# A helical minibinder against ferrous iron transport protein A

A methionine near the start of a short helix marks one end of this site on ferrous iron transport protein A, from a Clostridiaceae bacterium. From there the surface runs past leucines onto a β-sheet and an adjoining loop. Nothing was measured at the bench, and every structure and outcome here was computed.

Target sequence: MEPLETKLTLSDIPNGKSAVITEVIAEDGMRRRLQDLGFIVGNNVDSLNTAAIGDLTAYRINGTVIAIRKDDTDNILVEEINV

Starting binder, 73 residues: MSEEERDMAKIYAYTYFVGFELLMKKGKYDEKLKKEMKEIGNKALELLEKAGEEELAKIIKEMREEFEKKINQ

In silico complex, binder last:
Amino acid sequence: MEPLETKLTLSDIPNGKSAVITEVIAEDGMRRRLQDLGFIVGNNVDSLNTAAIGDLTAYRINGTVIAIRKDDTDNILVEEINV
Amino acid sequence: MSEEERDMAKIYAYTYFVGFELLMKKGKYDEKLKKEMKEIGNKALELLEKAGEEELAKIIKEMREEFEKKINQ
């Protein structure tokens, strides 16, 4: 039986793995900018590397590299690919 | 708008910070990543200076100097 954690967020995706965005909990400013960059429902995102400083993780989306703070990735819901 | 530009500046600065740590920790100079880092750093500086974020822009300039010294040695 797999763990029944409530929601899978982008923060939960291990480096080197991919996910599909299922919901973006939009607030002001930053998340709208991330949506403009491709962090939208249905898009694939690859988790690349997490920095030791600043709670930042780099993702590849739409062929570009974008780093995002944990505060924002905690509010982007995903499904892990290869289920 | 200045607020939107500030948010974009933060995104590019964050991306530069993470890429800098990856390359400096790994010591590996992938040509694709090197090119991405140069472009990301240029964009971050452009937006930070436009938004009046002089202290962050100075930090990015110093990091870029260190990065480019290392990759050119």

The binder began with its first helix across the site. Its Glu4, Asp7, Met8, Lys10 and Ile11 faced the target helix carrying Met30, Arg33, Leu34 and Leu37, while its Tyr14, Thr15, Phe17 and Val18 lay over the sheet. Each step altered the working design, meaning the best one found up to that point.

## Between the target's helix and sheet

The first step, I11V, was expected to reduce affinity. The binder's Ile11 had nestled among Met30, Leu34, Leu37 and Ile66 of the target, and with valine the binder could not be placed reliably. Valine is just as branched but one carbon shorter, so it probably left this hydrophobic hollow underfilled.

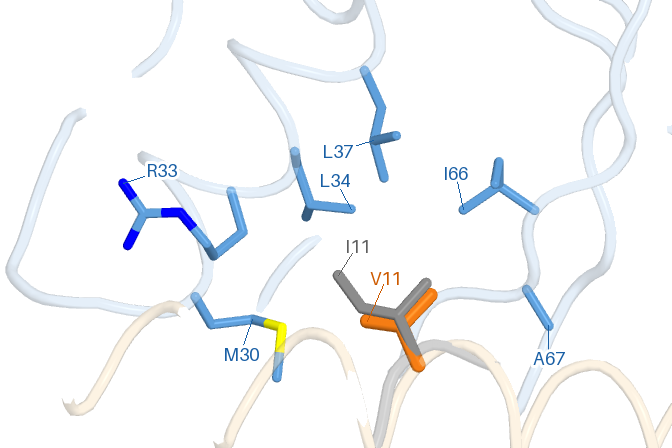
I11V overlaid on the earlier design's pose, with the old side chain gray, the new one orange, and target residues including Met30, Leu34, Leu37 and Ile66 blue. In every panel, a dashed line is a polar contact in that particular model; a bond that most other predictions lack is treated as absent in the text.

G19R was expected to enhance affinity greatly. Gly19, on the binder's first helix, had made no lasting contact. Arginine reached across to hydrogen-bond with the target's Asn49 and lie along Val65, and the backbone of the binder's Val18 also bonded to Asn49. These additions, perhaps helped by a steadier helix without glycine, apparently outweighed the nearby positive charge of the target's Arg60 and a lost contact between the binder's Tyr14 and the target's Ala67. The change entered the working design.

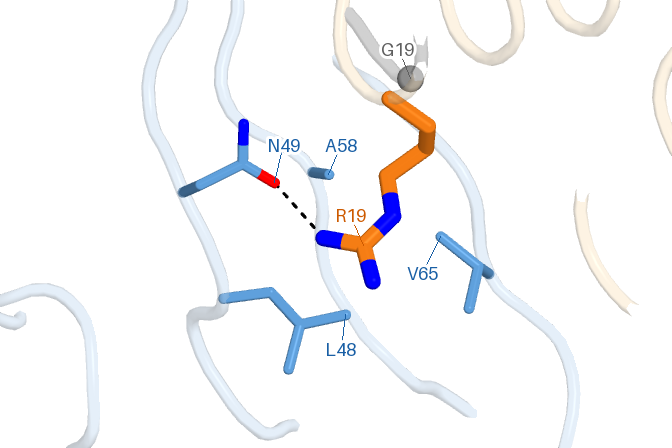
G19R beside the target's Asn49, Ala58 and Val65.

V18I was expected to reduce affinity sharply and was dropped. The binder's Val18 had rested against Asn49, Leu56, Ala58 and Ala67 on the target's sheet, whereas the isoleucine variant had no dependable docking position. With the helix lying so close to the sheet, there may have been no room for another carbon.

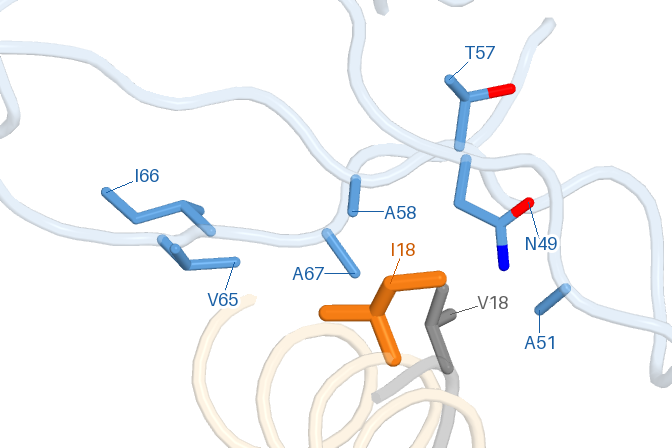
V18I with the target's Asn49, Ala58, Val65 and Ala67.

With E36D, a large drop in affinity was expected. Glu36, on the binder's second helix, had formed a salt bridge with the target's Arg60 in the starting design, but by now it only grazed Val65. Aspartate kept the charge, yet the binding arrangement became uncertain. So faint a contact does not explain the loss, though aspartate's shorter reach or poorer fit to a helix could have contributed. Glutamate stayed.

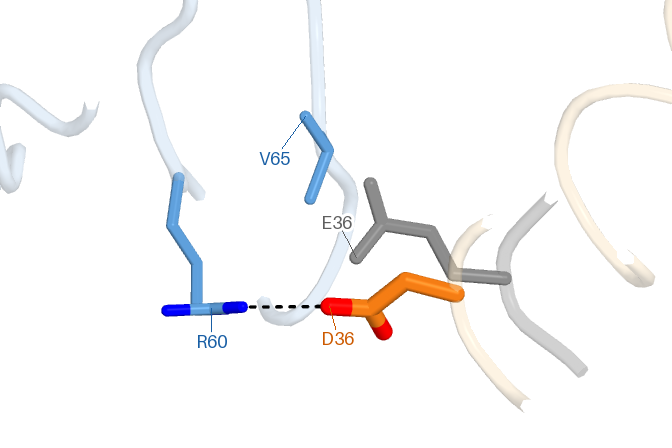
E36D near the target's Arg60 and Val65.

D7E was expected to reduce affinity steeply, and it too was discarded. The binder's Asp7 had sat against Met30 and Arg33 in the first turn of the target helix, and no trustworthy complex emerged with glutamate. As the charge was unchanged, the short side chain's geometry seems to have mattered.

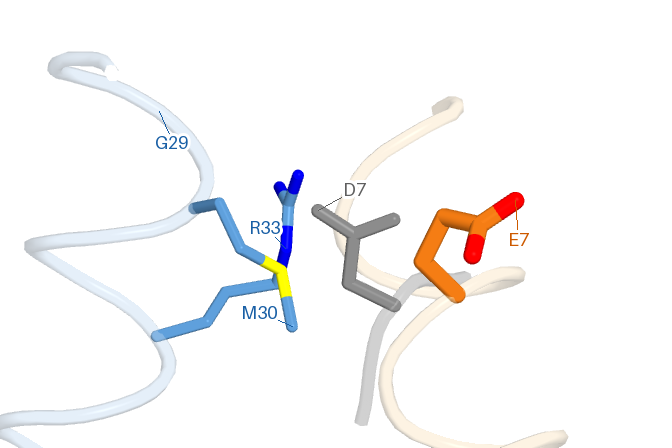
D7E beside the target's Gly29, Met30 and Arg33.

## The face of the sheet

For V18L, the expectation was much lower affinity. Leucine left the binder without a settled position, in place of valine's fit against the target's Asn49, Leu56, Ala58 and Ala67. Isoleucine and leucine branch differently but are both larger than valine, which points to size as the likely limit. Val18 remained.

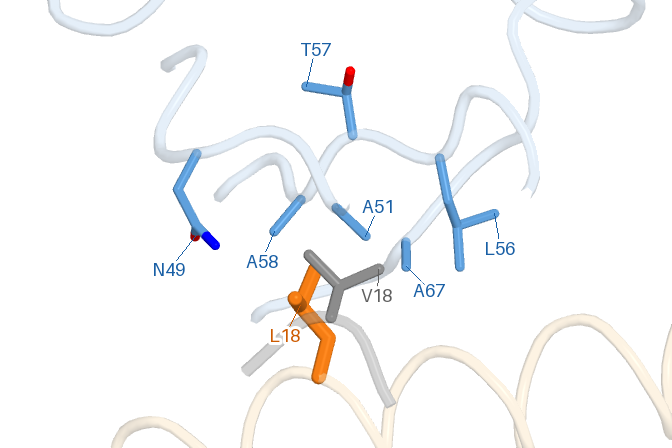
V18L among the target's Asn49, Leu56, Ala58 and Ala67.

The pair T15A/L22N was expected to reduce affinity substantially and was not kept. The binder's Thr15 had touched the target's Val65 and Ile66 and hydrogen-bonded to the backbone of Ala67, while its Leu22 had leaned on the target's Asn49. The variant could not be docked with confidence. Alanine lacks the hydroxyl for that bond, and asparagine offers less nonpolar surface than leucine, but neither change was tested alone, so the loss cannot be assigned.

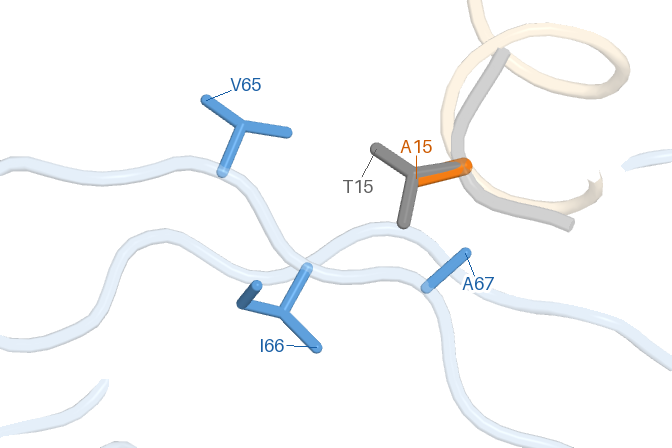
T15A overlaid on the earlier design's pose, next to the target's Val65, Ile66 and Ala67.

## In and behind the contact helix

A9L/E68L was expected to enhance affinity, and both changes joined the working design. Neither position, on the binder's first and third helices respectively, held a steady target contact before or after. Elsewhere, the binder's Ile11, Tyr14 and Ile59 picked up contacts with the target's Leu34, Ala67 and Ile53, respectively, while its Asp7 drew away from Arg33 and its Thr15 from Val65. The leucines may have adjusted how the bundle held together, though their separate contributions are unknown.

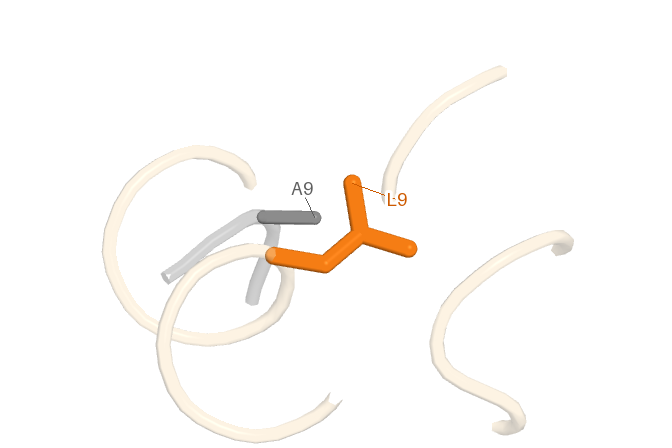
A9L, with no target residue close enough to be drawn.

Y14R was expected to reduce affinity by a wide margin and was set aside. The binder's Tyr14 had spread over the target's Leu56, Ala67 and Arg69, and with arginine the placement became unreliable. An aromatic ring can cover both nonpolar side chains and an arginine's stem. The replacement probably lost that broad surface while bringing a positive charge toward Arg69.

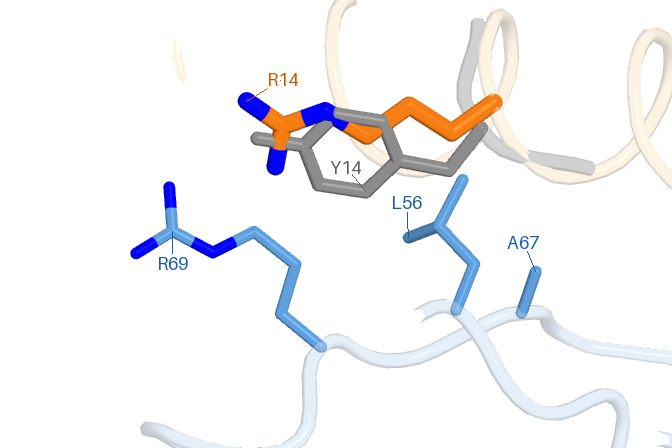
Y14R against the target's Leu56, Ala67 and Arg69.

From A13G, a gain in affinity was expected, and it was carried forward. Neither alanine nor glycine at this position in the binder's first helix engaged the target. The only new feature brought the binder's Glu4 near the target's Asp36, an unfavorable pairing of like charges. The contacts therefore leave the gain unexplained, and glycine ordinarily weakens a helix.

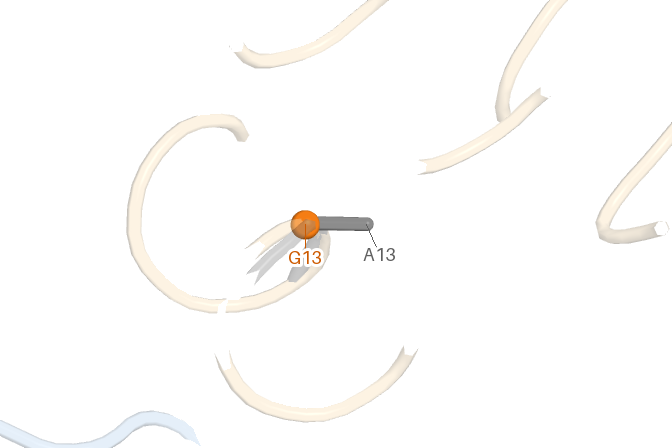
A13G, with no target residue within drawing range.

## The loop and the target helix

Y12F/E21D was expected to leave affinity about the same, so the working design stood. The binder's Tyr12 had only brushed the target's Leu37, and phenylalanine made no lasting contact. The binder's Glu21 had lain against Ala51 and Ala52 of the target loop, hydrogen-bonding to the Ala52 backbone. Aspartate kept only the Ala51 contact, suggesting that the bond was dispensable, at least in this pairing.

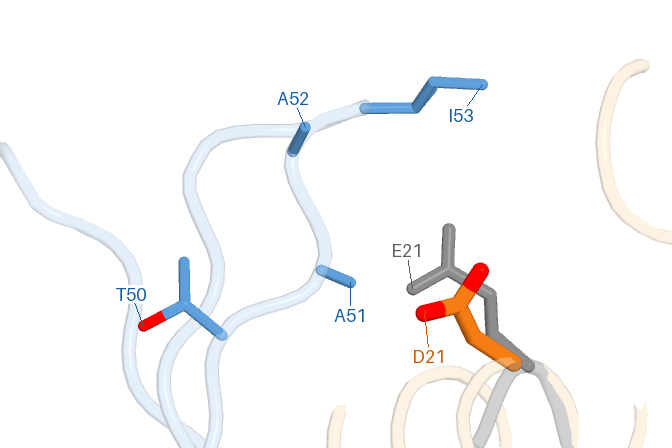
E21D alongside the target's Thr50, Ala51, Ala52 and Ile53.

Together, D7L/E21R were expected to reduce affinity severely, and neither was retained. In the working design, the binder's Asp7 hydrogen-bonded to the backbone of the target's Met30 and touched Met30 and Arg33. Leucine lost the bond and met Met30 and Asp72 instead, while the binder's Arg21 merely skimmed the loop from Ala51 to Ile53. The binder's Lys10 and Ile11 both left Met30. New links from its Lys10 to the target's Asp72, and from its Tyr14 to Ile68 and Arg69, evidently did not compensate.

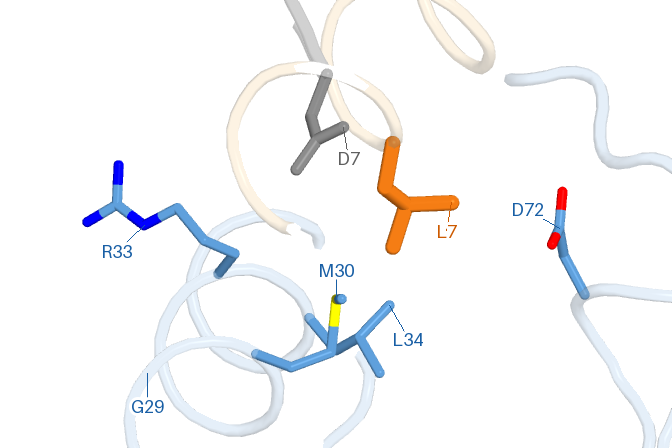
D7L from the D7L/E21R variant, with the target's Met30, Arg33 and Asp72.

D7L alone was also expected to reduce affinity greatly, so this change sufficed for a large loss without E21R. Again the bond to the target's Met30 backbone vanished, and the binder's Lys10 and Ile11 left Met30, with Lys10 forming a salt bridge to the target's Asp72. A carboxylate can accept hydrogen bonds from exposed backbone amides at the start of a helix. Leucine cannot, and glutamate presumably reached too far, which would account for both results. Asp7 was kept.

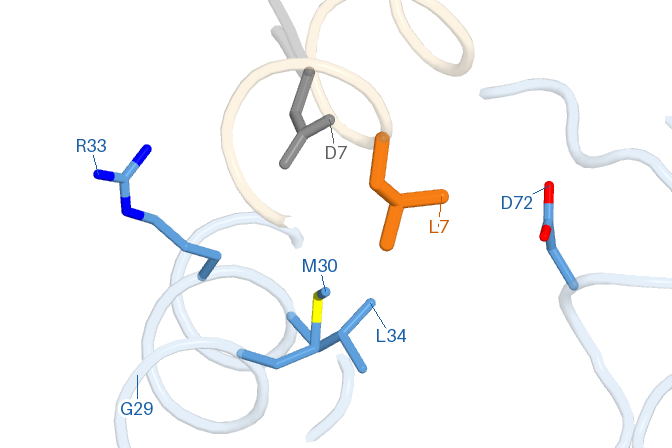
D7L on its own, near the target's Met30, Arg33, Leu34 and Asp72.

E21A was expected to reduce affinity and was passed over. Alanine made only a glancing contact with the target's Ala51, losing glutamate's contact and hydrogen bond with Ala52, although the binder's Phe17 now met the target's Leu56. Since aspartate had been tolerated without that bond, an acidic group or simply more side chain against the loop may be what counted.

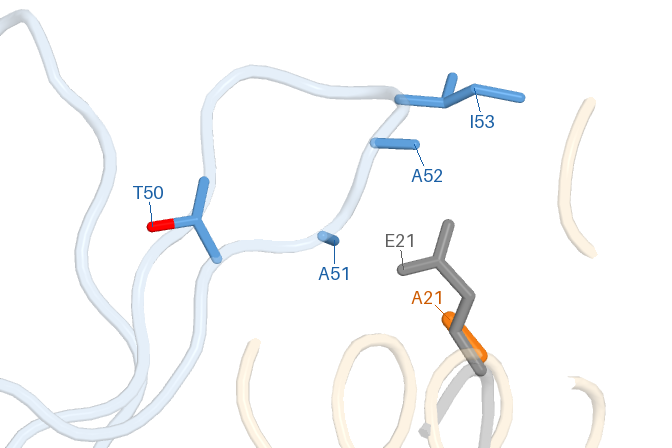
E21A facing the target loop at Ala51, Ala52 and Ile53.

For Y12F alone, little change in affinity was expected, and tyrosine stayed. The faint contact with the target's Leu37 disappeared, while the binder's Phe17 settled against the target's Leu56. The hydroxyl seems to have contributed little at this peripheral position.

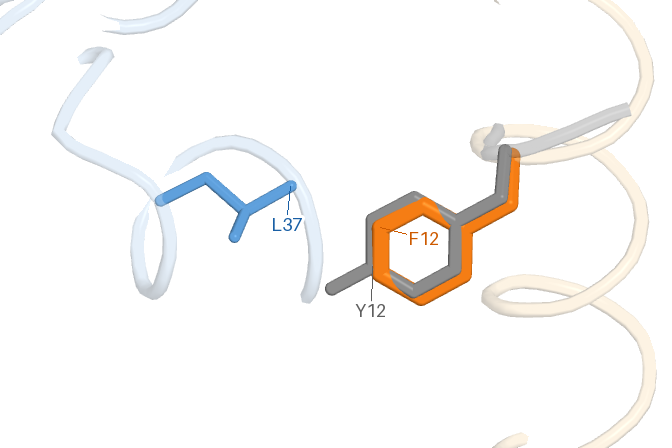
Y12F near the target's Leu37.

E4K was expected to make no real difference to affinity and was not adopted. Lysine rested against the target's Arg33 as glutamate had, the like-charge pairing with Asp36 disappeared, and the binder's Phe17 again met the target's Leu56. With opposite charges side by side on the target, reversing the binder's charge may have traded one repulsion for another.

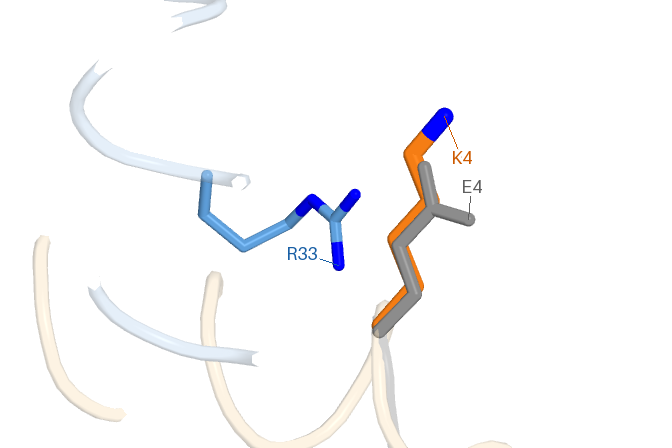
E4K next to the target's Arg33.

## The interface as a whole

The best design carried A9L/A13G/G19R/E68L. Its interface was modelled with confidence, and its expected affinity was far above that of the starting binder.

Final binder: MSEEERDMLKIYGYTYFVRFELLMKKGKYDEKLKKEMKEIGNKALELLEKAGEEELAKIIKEMREEFLKKINQ

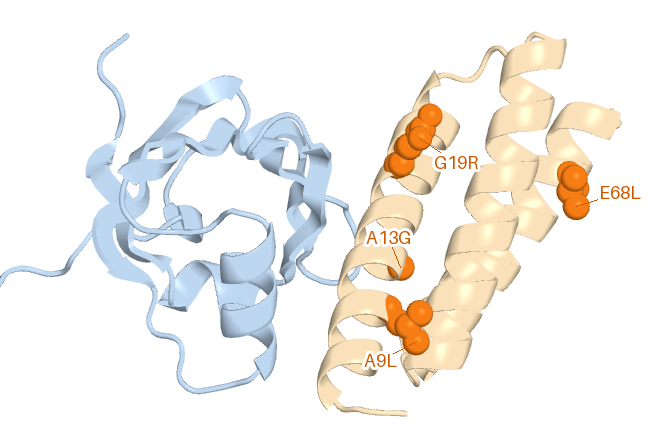
The final complex, with the target pale blue, the binder pale orange, and side chains that differ from the start as orange spheres.

The predictions favor a binder helix fitted closely to both the target helix and the sheet. At the helix end, they favor aspartate at binder position 7 to meet the Met30 backbone, and isoleucine at 11 to fill the space among the target's Met30, Leu34, Leu37 and Ile66. Over the sheet, they favor tyrosine at binder position 14 across Leu56, Ala67 and Arg69, and compact valine at 18. The binder's Thr15, bonded to the Ala67 backbone, and Leu22, against Asn49, are worth preserving, although they were only tested together. An acidic residue at binder position 21 appears to suit the target loop.

Arginine at binder position 19 gave the largest predicted gain, but its contacts were no longer among the steady ones in the final complex, so part of its benefit may be indirect. The gains from A9L/E68L and A13G involved no direct contact by the changed residues, and may be specific to this scaffold.

The predictions argue against shortening binder positions 11 or 36, enlarging 18, putting glutamate or leucine at 7, arginine at 14, or alanine at 21. Positions 4 and 12 tolerated the replacements tried, whereas at the center of this interface a difference of one carbon was enough to lower the expected affinity.